Variants of an antibody Fv against a polyketide cyclase/dehydrase

The target is a polyketide cyclase/dehydrase from Thermaceae: MEYSLESTWALAAPLEAVWVALSDLERWPAWWPVVASVQPLKPGRADGSEAVYRLGGKVELRVCGVKPPESLEFHTETVLARWTLRFEEGTTLLHLSAWGCDDRERFAQAMSAGARGLARYLGVQLLEAGSWSAPNDPSIFP

The starting Fv has a heavy chain (HC) and a light chain (LC), each numbered sequentially: VH: QVQLVQSGAEVKKPGASVKVSCKAFGYTFTSHIIHWVRQAPGQGLEWVGWIDPKSGETNYAQKFQGRVTMTRDTSISTAYMELSRLRSDDTAVYYCARESYMFGDLQIWGQGTMVTVSS VL: DIQMTQSPSSVSASVGDRVTIACRASESIGELLNWYQQRPGKAPQLLIYAASNLKSGVPSRFSGSGSGTDFTLTINSLQPEDFATYYCQQEYSTSQTFGGGTKLEIK

Folding the sequences together gives this model.
Amino acid sequence: MEYSLESTWALAAPLEAVWVALSDLERWPAWWPVVASVQPLKPGRADGSEAVYRLGGKVELRVCGVKPPESLEFHTETVLARWTLRFEEGTTLLHLSAWGCDDRERFAQAMSAGARGLARYLGVQLLEAGSWSAPNDPSIFP
Amino acid sequence: QVQLVQSGAEVKKPGASVKVSCKAFGYTFTSHIIHWVRQAPGQGLEWVGWIDPKSGETNYAQKFQGRVTMTRDTSISTAYMELSRLRSDDTAVYYCARESYMFGDLQIWGQGTMVTVSS
Amino acid sequence: DIQMTQSPSSVSASVGDRVTIACRASESIGELLNWYQQRPGKAPQLLIYAASNLKSGVPSRFSGSGSGTDFTLTINSLQPEDFATYYCQQEYSTSQTFGGGTKLEIK
Repeated sequence: MEYSLESTWALAAPLEAVWVALSDLERWPAWWPVVASVQPLKPGRADGSEAVYRLGGKVELRVCGVKPPESLEFHTETVLARWTLRFEEGTTLLHLSAWGCDDRERFAQAMSAGARGLARYLGVQLLEAGSWSAPNDPSIFP
Repeated sequence: QVQLVQSGAEVKKPGASVKVSCKAFGYTFTSHIIHWVRQAPGQGLEWVGWIDPKSGETNYAQKFQGRVTMTRDTSISTAYMELSRLRSDDTAVYYCARESYMFGDLQIWGQGTMVTVSS
Repeated sequence: DIQMTQSPSSVSASVGDRVTIACRASESIGELLNWYQQRPGKAPQLLIYAASNLKSGVPSRFSGSGSGTDFTLTINSLQPEDFATYYCQQEYSTSQTFGGGTKLEIK
């Protein structure tokens, strides 16, 4: 994991509304059009950590860190990912870092779909969405 | 650079089995699911199933349950599909295809393997 | 299984024409619909993934649209190399299915 793929979504939304939509993984199919389904496999701790889900009937995802309302970490067999949230002047900024991903274009398309879908689901304006690689070339941006 | 290369054409008798190979080049073999899709002469595409090369987990179309076995050998980056109790209507070109990252579309296709079942 | 119905099964068109091909799913599949092109004697090739995203290198005369159950592939200003068979495919279920195909023939 010599580099990460990164994405930032800026939503004109309260922090808590964004956190609820993001942290309830079973709701992801309702707003993230490329996520077909999320099936719980193992209940987590009270805070949601250690929960296991199957995405799209194929990929197992384990939640490894939860810090409401600001941080959600998870991994699959090949990818480690962390969402962080912060709120500034009426805007919630979501930032995803992912390690172990090697398809920059597909990552960017999945992130763009997620950003638009979440804004629509919450009934709010999407102010900005972008993706890049770090520390390498930021050519992922469309 | 990224490619899937399949084994050569096969001629089989009804009741026999066939095992088709699919060797991956130019990417990390265990990072992407491999699908098998067949096409009978003059017909459309028919999904047979997939294998996750990392875990060995498989999912087969209901039509092929009990007759198809998908395996892999990660040491040589090769996926296999074995179809047993062959019938004449199993005559088809069999393709392996690799999923893209984060999406389930079939981005990379092998050249196809013709399997002919005749008495 | 989710049934995928393509229409028409064949279409005759001339170079320069606009052609629209339809694909209907038996249940909602969101945007998880892909389009493939197959030229005679060749393996299929991905054109469009997730309903509307062109694969890198696919000409902009191709476009896809739709969500839920109804999807379309449109080819603007048809070129000689576009005469092929086109398939839709759903990936919503882990048991994927293809449409029956649409053969695009030169008039």

All structures and binding effects described here are predicted by computation, and none has been measured.

Trial 1. LC L32V shortens a CDR-L1 leucine that rests against target V34 and A36. The predicted consequence is much weaker binding than in the starting design. The variant cannot be placed reliably on the target, which suggests that this hydrophobic patch needs the nonpolar reach of leucine.

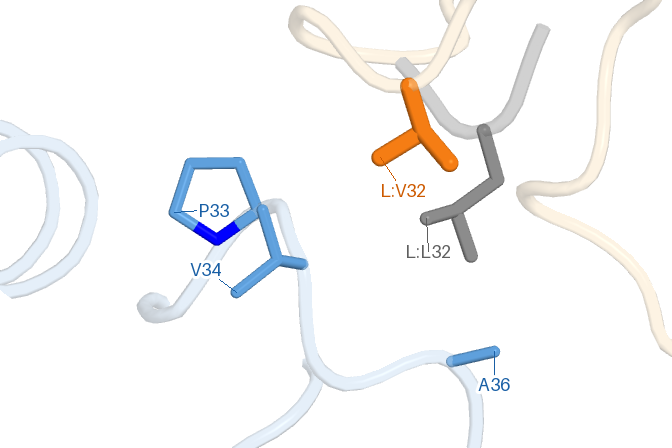
LC L32V is shown with target P33, V34 and A36, with the old side chain gray, the new one orange and target residues blue. These views use one predicted model apiece and draw its polar contacts as dashes; the text follows the consensus of the predictions, so the two can differ.

Trial 2. HC W50D puts a carboxylate in place of a CDR-H2 tryptophan that lies against target K58. In brief, the predicted outcome is far worse. No dependable binding arrangement emerges. Although aspartate complements lysine in charge, the lysine's long aliphatic stem probably needs a broad surface to rest on.

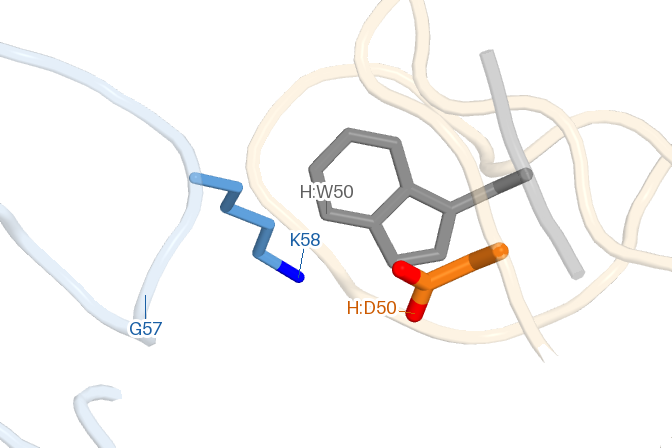
HC W50D is shown with target G57 and K58.

Trial 3. HC S31R lengthens a CDR-H1 residue that has no stable contact with the target. The variant is predicted to bind better and becomes the best design so far. The arginine lies against target T78, hydrogen-bonds to the G100 backbone and forms a salt bridge with D102, so its length and charge both appear useful. Elsewhere, HC Y101 and LC E31 gain hydrogen bonds, while some packing on target Q109 and A110 is lost.

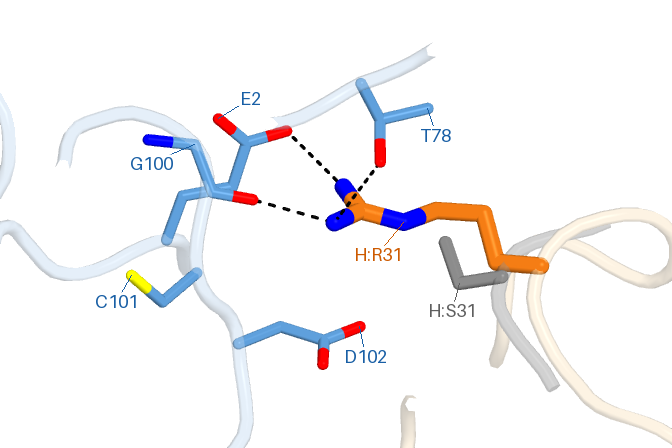
HC S31R is shown with target T78, G100 and D102.

Trial 4. LC L32N exchanges the leucine against target V34 and A36 for a polar residue of similar size. Relative to the best design so far, predicted affinity falls sharply. The complex cannot be modelled with confidence. Taken with the valine result, this implies that the position needs both length and hydrophobicity.

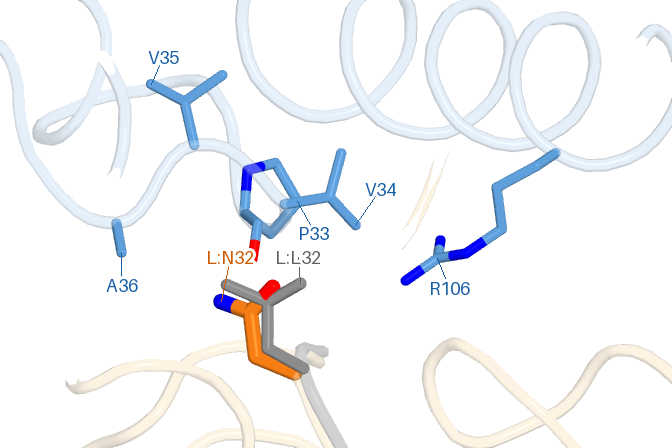
LC L32N is laid onto the earlier design's pose, beside target P33, V34 and A36.

Trial 5. HC Y101V replaces a CDR-H3 tyrosine that hydrogen-bonds to target T78 and contacts V79. The result is greatly weakened binding in the prediction. Valine only grazes target C101, D102, D103 and R106, and LC E31 loses its polar links to target P33 and R116. A small branched residue presumably replaces neither the ring's bulk nor its hydroxyl.

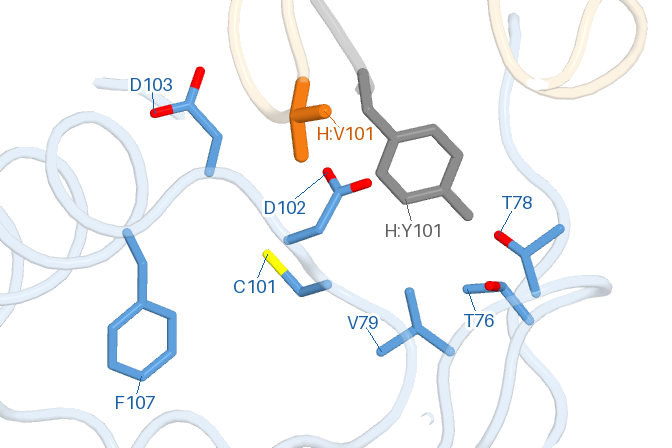
HC Y101V is shown with target T78, V79, C101, D102 and D103.

Trial 6. LC E31I removes a CDR-L1 glutamate that pairs with target R116 and meets P33 through packing and a backbone hydrogen bond. In a word, the predicted effect is neutral, and the substitution is not kept. Isoleucine retains only the packing on P33. HC M102 and F103 regain contacts with the target helix while HC Y101 and LC N53 lose contacts, so gains and losses may cancel.

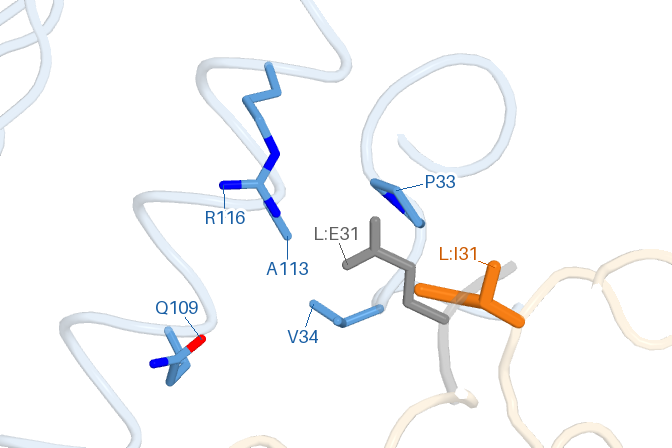
LC E31I is shown with target P33, V34 and R116.

Trial 7. HC F103Q places an amide where a CDR-H3 phenylalanine sits among target V34, R106 and A110. This Fv is expected to bind far worse. It finds no well-defined position on the target, probably because a flexible polar chain cannot fill the space between loop and helix as the ring does.

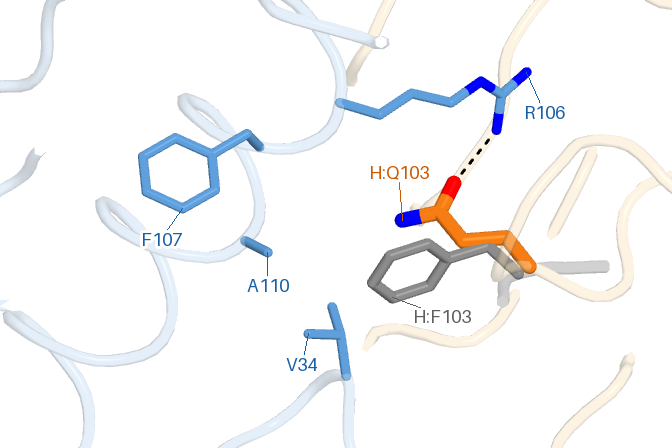
HC F103Q is shown with target V34, R106, F107 and A110.

Trial 8. LC N53L makes a CDR-L2 residue that touches target Q109 nonpolar. Against the best design so far, computed affinity drops steeply. No reliable complex is available to explain the loss, although an amide may simply be a better neighbour for glutamine.

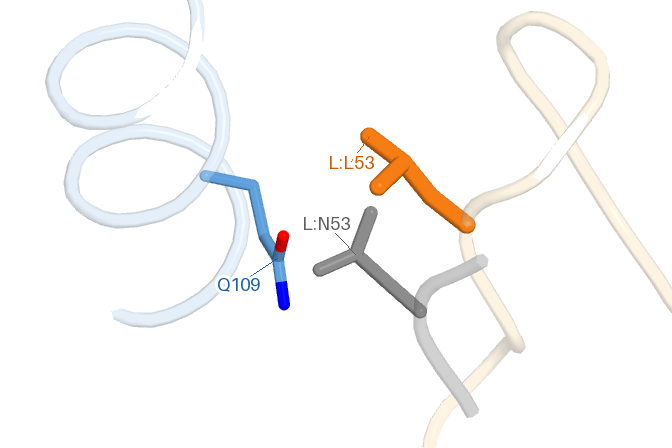
LC N53L is shown with target Q109.

Trial 9. LC A50E adds length and charge to a CDR-L2 alanine that also touches target Q109. The modelled consequence is weaker binding, even though glutamate reaches target V34 and forms a salt bridge with R106. These contacts do not explain the result. Stripping water from the carboxylate may cost more than the bridge returns.

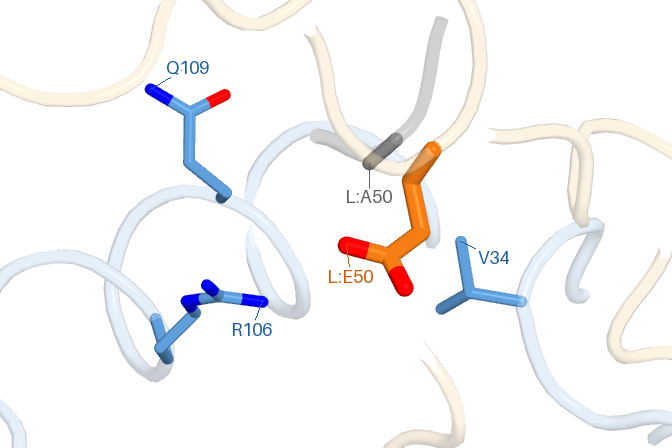
LC A50E is shown with target V34, R106 and Q109.

Trial 10. HC Q107R gives a positive charge to a CDR-H3 position that only brushes target D103. The variant is predicted to bind better and is carried forward. Arginine forms a salt bridge with target E105, while target D103 gains a salt bridge with HC R98 and a hydrogen bond from the HC Y101 backbone. A cation seems well matched to this acidic stretch.

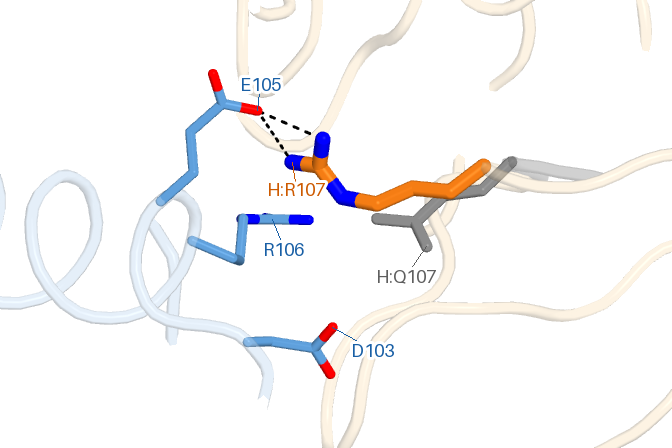
HC Q107R is shown with target D103, E105 and R106.

Trial 11. HC D52N neutralizes a CDR-H2 aspartate that makes no persistent target contact. With the best design so far as the baseline, predicted affinity rises, and the substitution is kept. Asparagine makes only marginal contact with target K58 and E77. HC R31 gains packing on target G100, while LC E31 loses its contacts with target P33 and R116. Relief of repulsion from E77 is a plausible cause, since the contacts alone reveal little benefit.

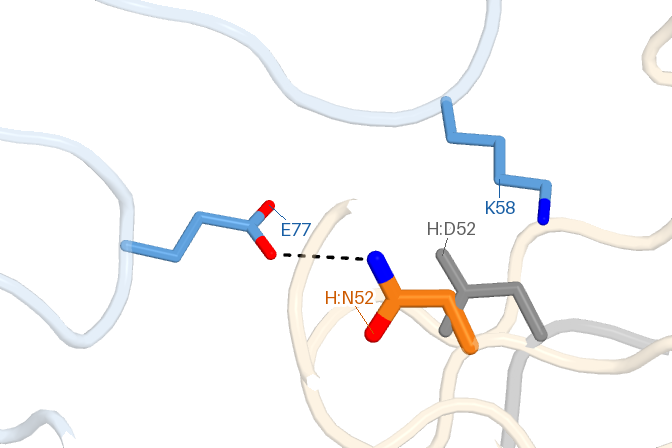
HC D52N is shown with target K58 and E77.

Trial 12. HC S55R enlarges a CDR-H2 serine in faint contact with target E77. Predicted binding is essentially preserved, and serine stays. Arginine forms a salt bridge with E77 and hydrogen-bonds to the target K58 backbone, but it also approaches target R54, whose like charge may offset those gains.

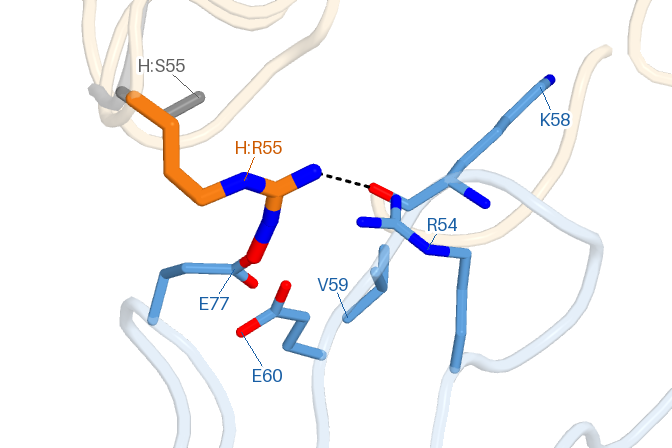
HC S55R is shown with target R54, K58 and E77.

Trial 13. HC R107N trades the arginine paired with target E105 for a short amide. Put simply, the prediction is worse. Asparagine hydrogen-bonds to target D103, and LC Y49 and Q96 gain hydrogen bonds, but the salt bridge disappears along with some CDR-H3 packing on target D103 and R106. Both amides tried here trail arginine, which points to a need for charge and reach.

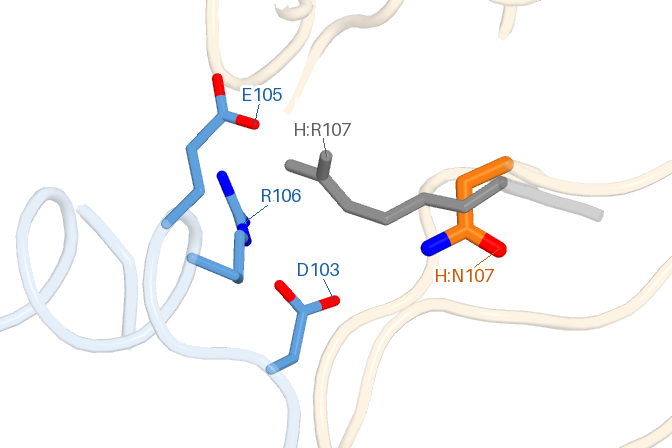
HC R107N is shown with target D103, E105 and R106.

Trial 14. HC W50F reduces the size of the aromatic side chain lying against target K58. The variant is expected to bind about as well, and tryptophan is retained. Phenylalanine keeps the same contact. Set beside the aspartate result, this suggests that a nonpolar ring face matters more than the indole itself.

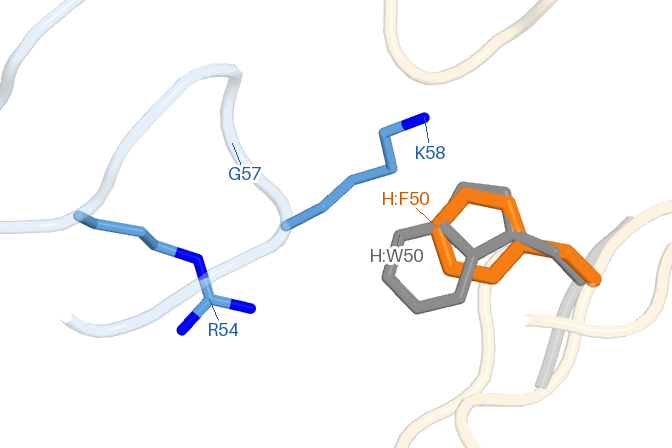
HC W50F is shown with target R54, G57 and K58.

Trial 15. HC H32Y replaces a CDR-H1 histidine that hydrogen-bonds to target D102. Compared with the best design so far, modelled affinity is lower. Tyrosine still bonds to D102, but HC S100 no longer rests on target D103, so the larger ring may disturb the neighbouring CDR-H3.

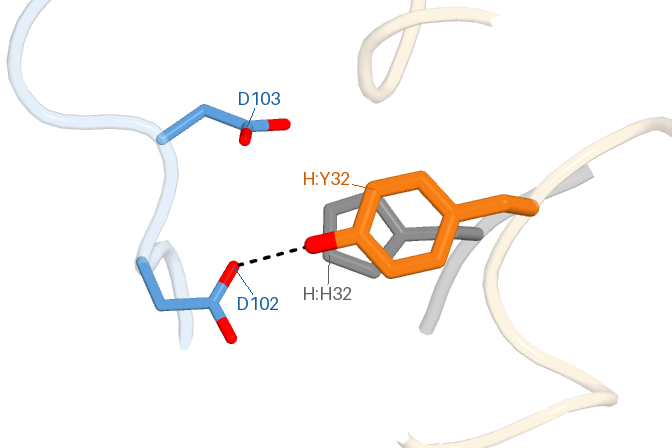
HC H32Y is shown with target D102 and D103.

Trial 16. LC G30S adds a small side chain at a CDR-L1 position with no lasting target contact. The predicted consequence is stronger binding, and the substitution is adopted. Serine hydrogen-bonds to the backbone of target P33, and LC E31 regains its packing on that proline. The hydroxyl probably helps to secure this edge of the interface.

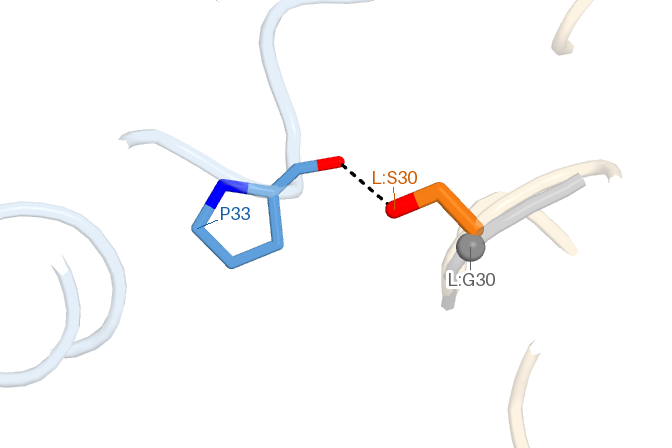
LC G30S is shown with target P33.

Trial 17. HC S100N enlarges a CDR-H3 serine lying against target D103 and R106. In a word, the computed outcome is worse. Asparagine hydrogen-bonds to D103, and HC R107 gains a salt bridge to it. However, HC R98 and Y101 lose their bonds to that aspartate, and HC N52 loses one to target E77. The larger residue appears to displace a more favorable network.

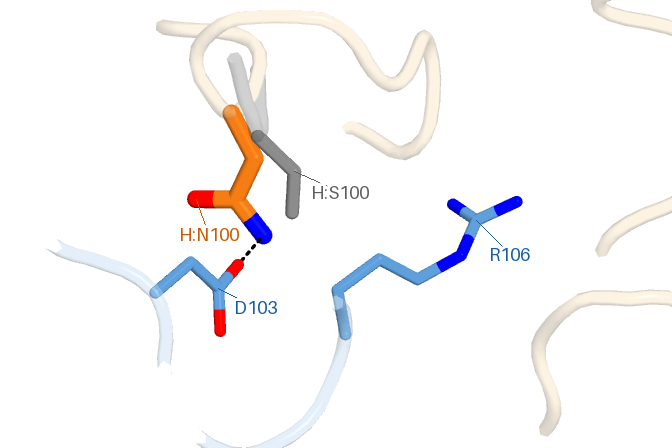
HC S100N is shown with target D103 and R106.

The best design overall carries HC S31R/D52N/Q107R and LC G30S, and is predicted to bind far better than the start: VH: QVQLVQSGAEVKKPGASVKVSCKAFGYTFTRHIIHWVRQAPGQGLEWVGWINPKSGETNYAQKFQGRVTMTRDTSISTAYMELSRLRSDDTAVYYCARESYMFGDLRIWGQGTMVTVSS VL: DIQMTQSPSSVSASVGDRVTIACRASESISELLNWYQQRPGKAPQLLIYAASNLKSGVPSRFSGSGSGTDFTLTINSLQPEDFATYYCQQEYSTSQTFGGGTKLEIK

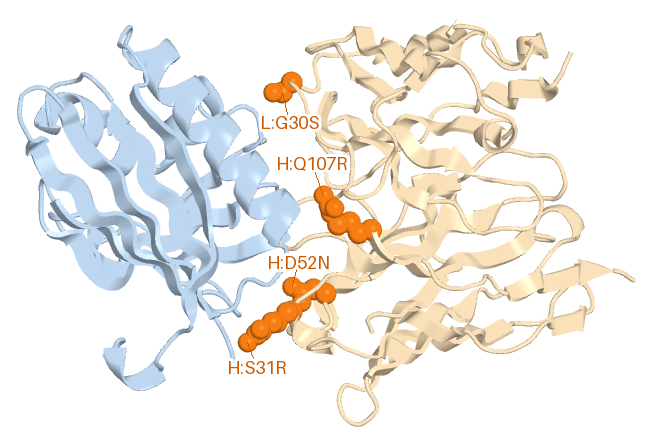
The whole final complex is shown with the target pale blue, the binder pale orange and the side chains that differ from the start as orange spheres.

The predictions favor a core of large hydrophobic and aromatic side chains. These are leucine at LC 32 against target V34 and A36, phenylalanine at HC 103 between target V34 and the helix, tyrosine at HC 101 beside target T78 and V79, and tryptophan or phenylalanine at HC 50 against target K58.

Around this core, they favor complementing the target's acidic residues, with arginine at HC 31 near T78, G100 and D102, arginine at HC 107 opposite E105, and neutral asparagine at HC 52 near E77. Serine at LC 30 supplies a hydrogen bond to the target backbone, while LC 31 and HC 55 each tolerate the one alternative tried.

The models disfavor small or polar replacements in the core, leucine in place of LC N53, glutamate in place of LC A50, and the larger residues tried at HC H32 and S100. An added salt bridge or hydrogen bond is not enough by itself, and seems most likely to improve predicted binding when it avoids like charges and leaves neighbouring interactions intact.